A minibinder for a secreted Stenotrophomonas protein

An arginine projects from a strand of the target, a secreted protein from Stenotrophomonas, offering a binder both a positive charge and a long side chain to lie against. Nearby, a helical surface displays a tryptophan and a phenylalanine among acidic residues.

The target sequence, possibly one domain of the protein, is: MKMSALPIGLTCALLMAPPVQAFPYVDLIDYPHQEANWDRFFALEGRLQHGFDAICGDTFCEGEYSDIRALRLRCSVDAVRGTVHECLWAFAASDLAVTPADGTVVARQPTWLCRLPLVAGTPVEAFHAALAARNPLHDPLPGTSQSAYDGLTECIY

The starting design, a helical minibinder of 64 residues, is: MTIVEQLEEFVKEESSDEQYELFLEQLAEAKAAFGDNPTLEQIMYYVSIENKKAVYKFERKLAQ

Backbone model:
């Protein structure tokens, strides 16, 4: 009975191993309700961008580049668990310089991809709630004392 | 066609005339900063929330 029944049935799951059920990851912009989430996501992104712009002149923009711009935020979500998996926040600067020796105009366009210091298993709704203030740049992320700002100091400097 | 030209056509089709005119103004600011062929990331810096939605929809179309 053992050899003919249940162990062979479980072995059928091993025969399906190549398709390996990947956890479905989706963009936070679309989770959980597609277009219904777009307004709150872009508002969140805008609040973070505004927070960065408000402090750049006194912090990150005092160095090599004076015009660092906060671009888009992109977060992946584990749709099965409803948790944020990772967030990257893109930044760019530009500089044009004349090469005195030959008159060549050289463009320098650095970019940075800064990770938000999220703890594993951060719920999507907790993430939005933690960043709901008008300027959430320094507000703690769920379950940690670290903020989006802390992620920037590790990244841009 | 460049990606920027494809985006312009897409936004024209997906937006009201007023929203499209605003998009063109915002795109011109991106071009002034980054040249005639800014990346979609660079364009996203200059556009309003409604135009961010249009650009996002365009990006999803490209990913298909």
């Amino acid at each position: 009975m053992k050899m003919s029944a249940l162990p062979i049935g479980l072995t059928c799951a091993l025969l399906m191993a190549p398709p390996v059920q990947a956890f479905p990851y989706v963009d936070l912009i679309d989770y959980p309700h597609q277009e219904a989430n777009w307004d709150r996501f872009f508002a969140l992104e805008g609040r973070l961008q505004h927070g960065f712009d408000a402090i750049c002149g006194d912090t990150f923009c005092e160095g090599e580049y004076s015009d660092i711009r906060a671009l888009r935020l992109r977060c992946s979500v584990d749709a099965v668990r409803g948790t944020v998996h990772e967030c990257l926040w893109a930044f760019a600067a530009s500089d044009l310089a004349v090469t005195p020796a030959d008159g060549t105009v050289v463009a320098r366009q650095p970019t940075w991809l800064c990770r938000l210091p999220l703890v594993a298993g951060t719920p999507v709704e907790a993430f939005h709630a933690a960043l709901a203030a008008r300027n959430p740049l320094h507000d703690p992320l769920p379950g940690t004392s670290q903020s989006a700002y802390d992620g920037l100091t590790e990244c841009i400097y | 066609m460049t990606i920027v030209e494809q985006l312009e056509e897409f936004v024209k089709e997906e937006s009201s005339d007023e929203q499209y005119e605003l998009f063109l103004e915002q795109l011109a600011e991106a071009k002034a900063a980054f040249g005639d062929n800014p990346t979609l990331e660079q364009i996203m810096y200059y556009v309003s929330i409604e135009n961010k939605k249009a650009v996002y929809k365009f990006e999803r179309k490209l990913a298909q």

All structures and outcomes here are computed predictions, not measurements, and real binding may differ.

At the outset, the binder's third helix meets the target's strand from R69 to R72, with its second helix also reaching R69. The fourth helix runs across target W38 and F42 and the acids around them. Substitutions are always in the binder.

Carrying K to Y at position 57, the binder is predicted to bind less well than the starting design. The lysine, on the fourth helix, forms a salt bridge with target E35 and rests against target W38. Tyrosine cannot supply that charge, which may explain the loss, although the mutant cannot be placed reliably enough to describe its contacts.

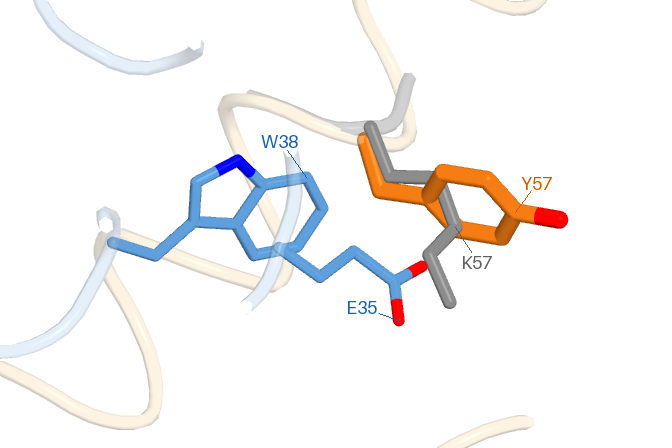
K to Y at position 57, with the old side chain in gray, the new one in orange and target E35 and W38 in blue. Dashes in these pictures mark polar contacts in a single prediction; the description keeps to bonds found in a majority of the models.

The computed effect of K to L at position 52 is to reduce binding. This fourth-helix lysine lies against target F42 and pairs with target E45. Leucine keeps hydrocarbon that might suit the ring, but it is shorter, branched and uncharged. No dependable arrangement of the complex emerges, so which difference matters is unclear.

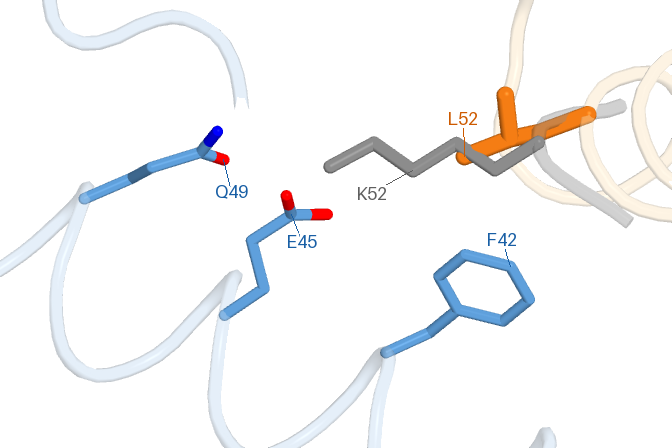
K to L at position 52, with target F42, E45 and Q49.

There is reason to expect that E to D at position 41 makes binding much stronger. The glutamate, on the third helix, touches target L71 and R72 and forms a salt bridge with the arginine. Aspartate, one methylene shorter, gives up L71 but keeps its packing and charge pairing with R72, while binder M44 now settles against that arginine too. The shorter acid may let the helix sit more snugly there. This mutant becomes the best design so far.

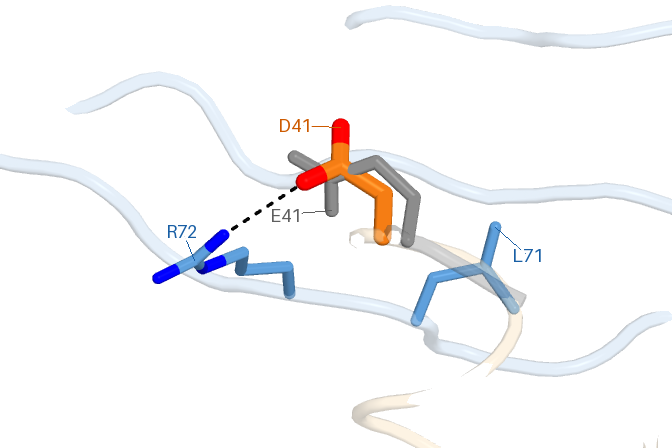
E to D at position 41, with target L71 and R72.

With M to H at position 44, the modelled grip on the target is tighter than before. The methionine, also on the third helix, contacts target F42 and R72. Histidine does the same and reaches target E45 as well, forming a hydrogen bond. A ring with polar nitrogens seems well suited to a spot bordered by aromatic, basic and acidic groups. The gain comes despite losses elsewhere: binder Y45 loses a hydrogen bond to target D53, binder K52 its salt bridge to target E45, and binder Y56 its contact with target F42. The best design so far now carries both D41 and H44.

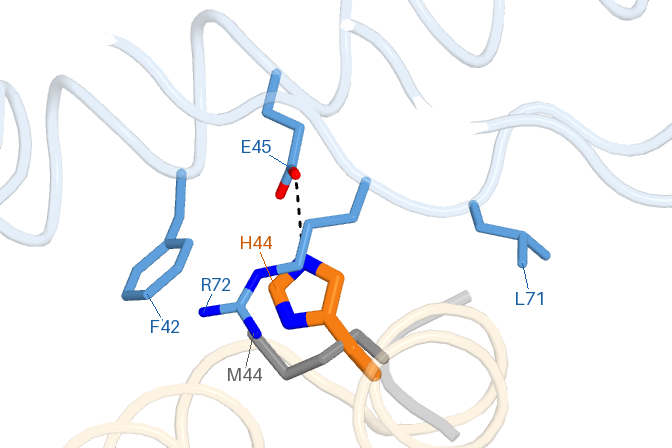
M to H at position 44, with target F42, E45, L71 and R72.

For H to I at position 44, the predicted strength of binding shrinks. Isoleucine touches only target R72, giving up F42 and the hydrogen bond to E45. Among other adjustments, binder K52 recovers its salt bridge to target E45, while binder Y56 parts from target D30. A branched hydrocarbon apparently cannot span this junction as histidine does.

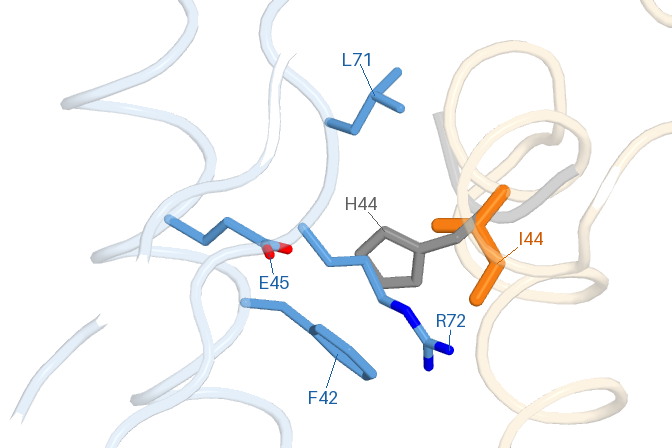
H to I at position 44, with target F42, E45, L71 and R72.

Binding by the mutant with K to V at position 53 is expected to trail far behind that of the best design so far. On the fourth helix, the lysine lays its hydrocarbon stem against target W38 and F42 and pairs its charged tip with target D39. Valine still touches the rings but has no salt bridge, which suggests that nonpolar contact alone is insufficient here.

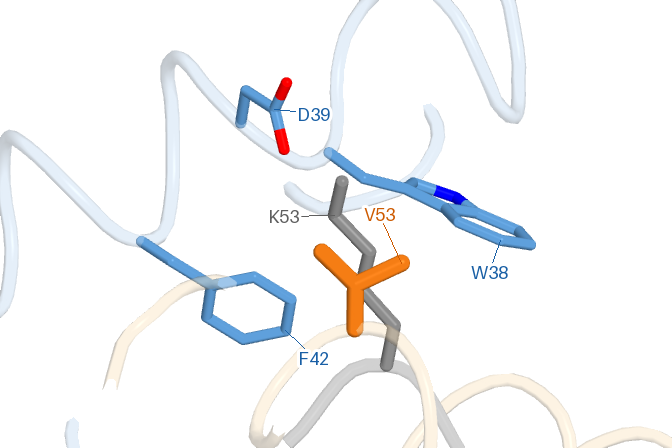
K to V at position 53, with target W38, D39 and F42.

Carrying F to W at position 34, the binder is essentially unchanged in predicted binding. In the best design so far, this second-helix phenylalanine contacts target A92. The larger indole extends over target A93, S94 and Q109 as well. Covering more of this mostly loop surface brings no evident benefit, and phenylalanine stays.

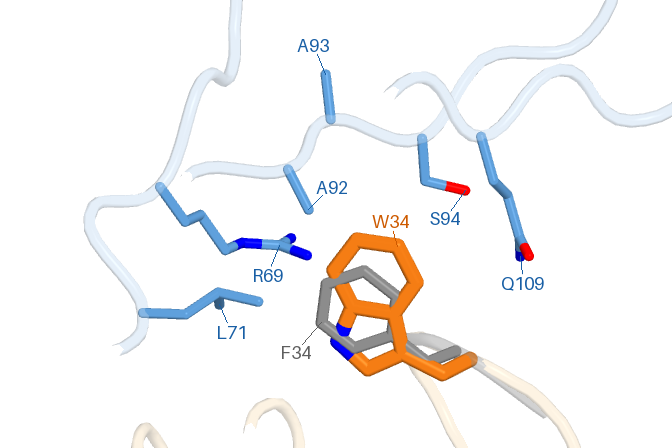
F to W at position 34, with target residues including A92, A93, S94 and Q109.

What K to E at position 53 is expected to do is reduce binding. Glutamate preserves the packing against target W38 and F42, but places a negative charge near target D39, where lysine makes a salt bridge. Repulsion probably contributes, although the result with uncharged valine points to the missing positive charge as the shared problem.

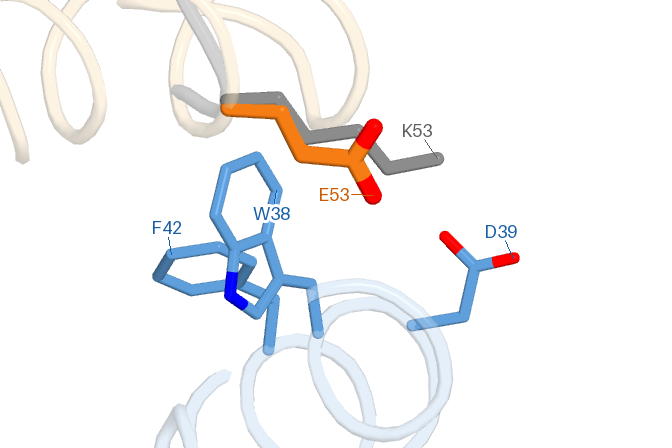
K to E at position 53, with target W38, D39 and F42.

There is reason to expect that Y to D at position 45 makes binding much weaker. The tyrosine spreads from the third helix over target Q49, R69, A70 and L71. With aspartate, the binder finds no well-defined place on the target. Exchanging a broad ring for a small charged group plausibly removes an important packing surface.

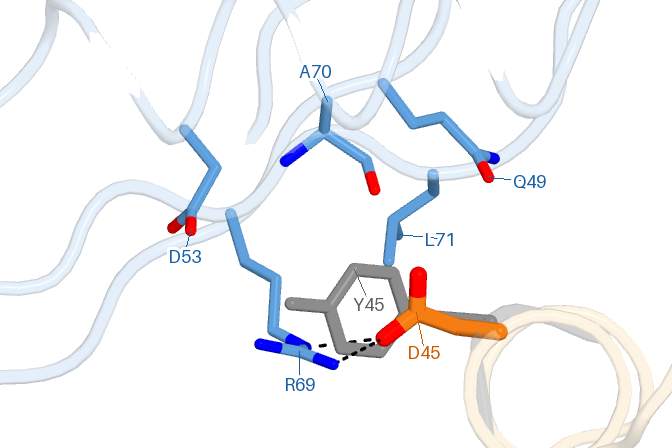
Y to D at position 45, with target Q49, D53, R69, A70 and L71.

With E to M at position 59, the computed grip is far looser than before. The glutamate, on the fourth helix, forms salt bridges with target R72 and R74, whereas methionine finds no lasting partner. The binder shifts on the target, and although new contacts appear, binder D41 no longer lies against target R72 and binder H44 loses its hydrogen bond to target E45. The acid thus seems to help hold the whole binder in register.

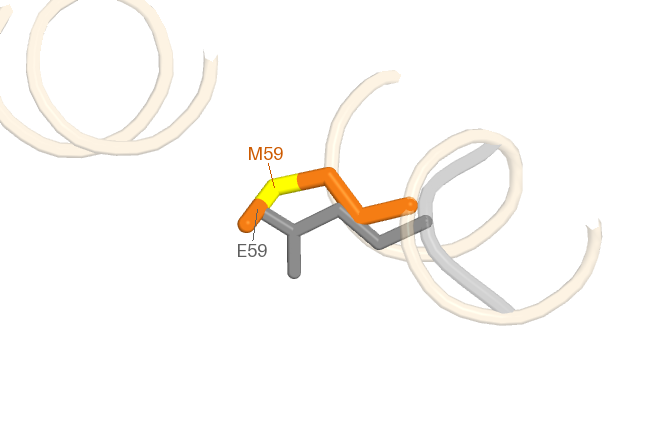
E to M at position 59, with the old binder superimposed on the mutant's position.

For I to S at position 49, the predicted strength of binding persists. The isoleucine, early in the fourth helix, touches target F42, while serine makes no consistent contact. That packing appears dispensable, perhaps because binder H44, K52 and K53 also contact the ring. The substitution is not carried forward.

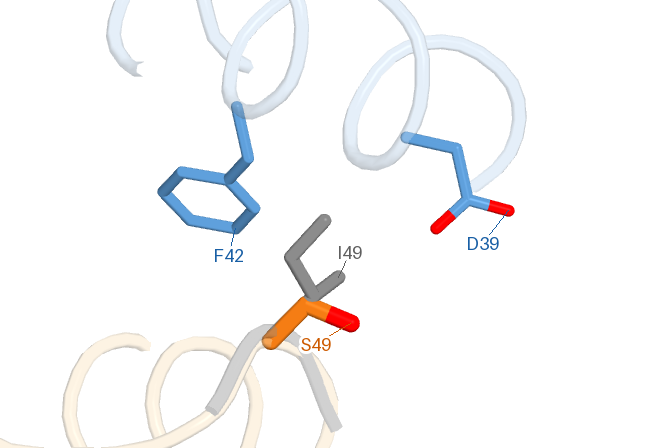
I to S at position 49, with target D39 and F42.

Modelled binding with Y to V at position 45 falls short of that of the best design so far. Valine retains contact with target L71 but does not reach Q49, R69 or A70. The fourth helix gains some packing, while binder E59 loses its salt bridge to target R74. Together with the aspartate mutant, this suggests that the site benefits from the breadth of tyrosine, which a small nonpolar group only partly replaces.

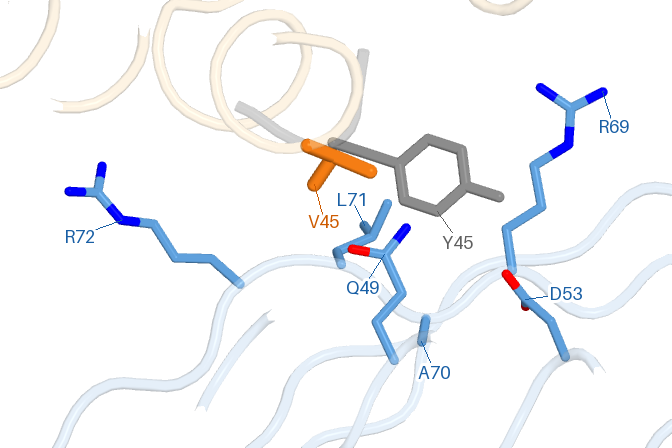
Y to V at position 45, with target residues including Q49, R69, A70 and L71.

Carrying D to I at position 41, the binder is predicted to be greatly impaired in binding. Isoleucine lies against target R72 and adds contact with L71, but cannot form the aspartate's salt bridge. Glutamate also touches L71 and also fares much worse than aspartate, so the likely preference is for a side chain that is both short and acidic.

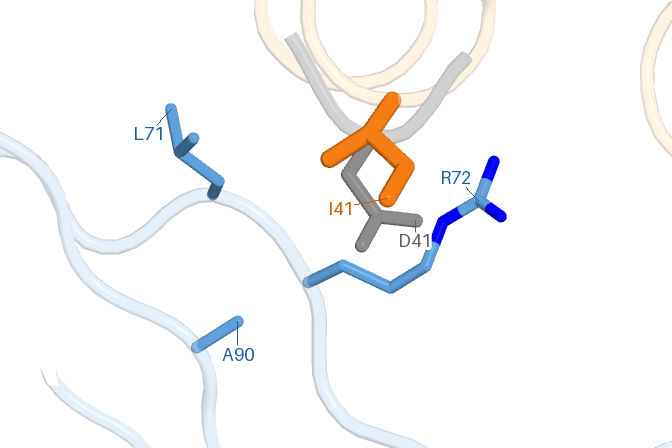
D to I at position 41, with target L71, R72 and A90.

The expected effect of K to Y at position 52 is to reduce binding sharply. In the best design so far, the lysine rests on target F42 and no longer pairs with target E45, so loss of that salt bridge cannot be the cause. The mutant's placement is too uncertain for its contacts to offer an explanation.

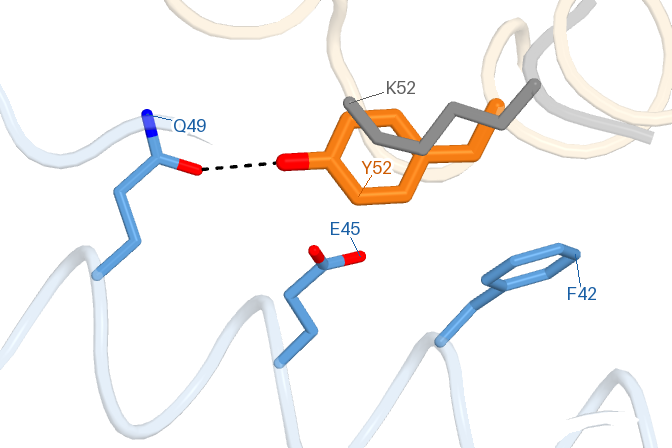
K to Y at position 52, with target F42, E45 and Q49.

There is reason to expect that K to F at position 52 makes binding much weaker. Phenylalanine might seem a natural replacement for lysine against target F42, yet once again no trustworthy complex results. Since leucine, tyrosine and phenylalanine all do poorly, the position may need the flexibility of lysine, or its charge near a generally acidic surface.

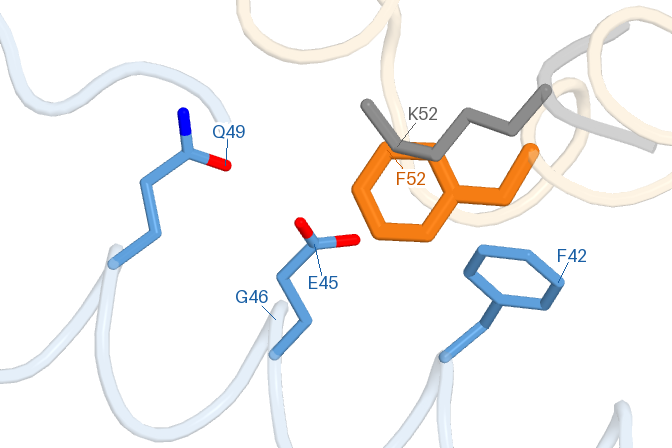
K to F at position 52, with target F42, E45, G46 and Q49.

Binding with R to K at position 60 is predicted to surpass that of the best design so far. Near the end of the fourth helix, either residue forms a salt bridge with target D30. Elsewhere, binder F34 gains a backbone hydrogen bond to target Q109, but the local contacts do not explain the improvement. K60 is carried forward with D41 and H44.

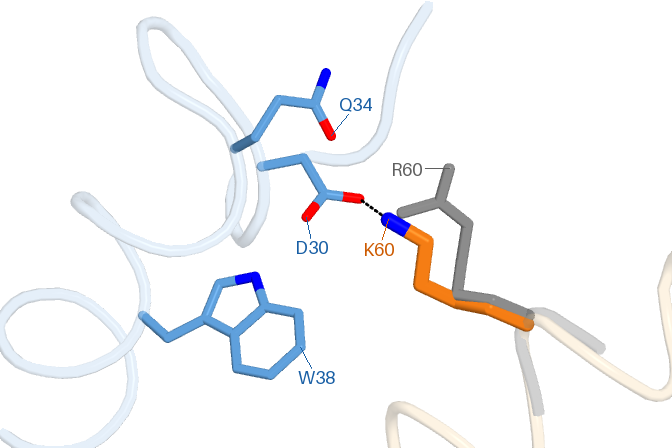
R to K at position 60, with target D30, Q34 and W38.

With S to N at position 48, the modelled grip is about as tight as before. The position lies in the loop between the third and fourth helices, and neither side chain engages the target in a sustained way. An exchange of small polar groups there would reasonably matter little, and serine stays.

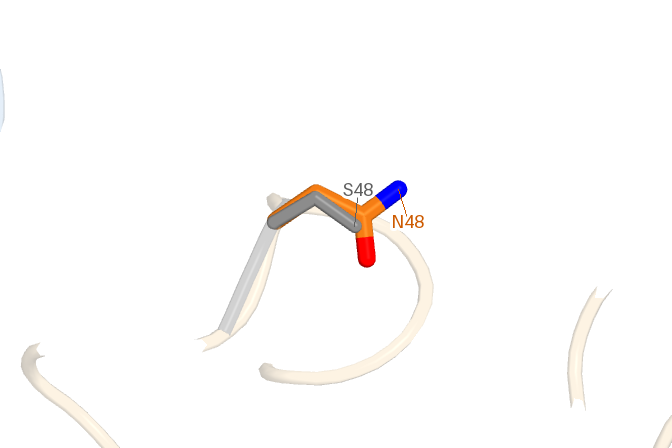
S to N at position 48, with no target residue near enough to show.

For F to W at position 34, now in the design carrying K60, the computed strength of binding holds roughly level. Here phenylalanine contacts target R69, A92 and S94 and has the backbone hydrogen bond to Q109. Tryptophan covers target A92, A93, S94 and Q109 but lacks that bond and the R69 contact. The gains and losses may cancel, and the substitution is not kept.

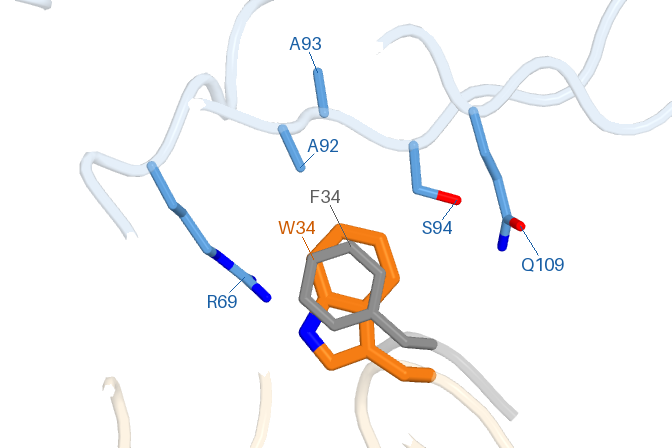
F to W at position 34, with target R69, A92, A93, S94 and Q109.

The best design overall combines E to D at position 41, M to H at position 44 and R to K at position 60. It is predicted to bind far better than the starting design, and its interface is modelled with confidence.

Its sequence is: MTIVEQLEEFVKEESSDEQYELFLEQLAEAKAAFGDNPTLDQIHYYVSIENKKAVYKFEKKLAQ

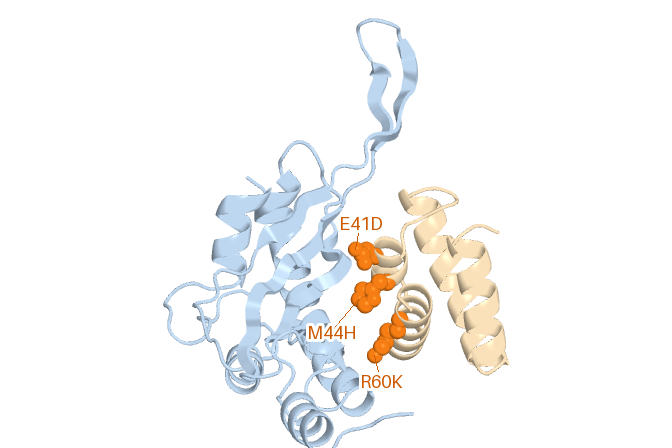
The whole final complex, with the target in pale blue, the binder in pale orange and the side chains that differ from the start as orange spheres.

Along the target's strands, the predictions favor acids facing R72 and R74: a short aspartate at binder position 41 for R72, and a glutamate at position 59 that reaches both. They also favor a histidine at position 44, linking target F42, E45 and R72, and a broad tyrosine at position 45 over target Q49 and R69 to L71. On the target's aromatic and acidic helical surface they favor lysines, with position 52 against F42, positions 53 and 57 combining ring contact with salt bridges to D39 and E35 respectively, and position 60 paired with D30.

Binder positions 34, 48 and 49 tolerate the substitutions tried, without predicted gain. The changes to avoid, on these predictions, are shrinking the ring at position 45, placing an acid beside target D39, and trading the charged or hydrogen-bonding side chains at positions 41, 44, 52, 53, 57 and 59 for aliphatic or aromatic ones, even where a nonpolar target residue lies within reach.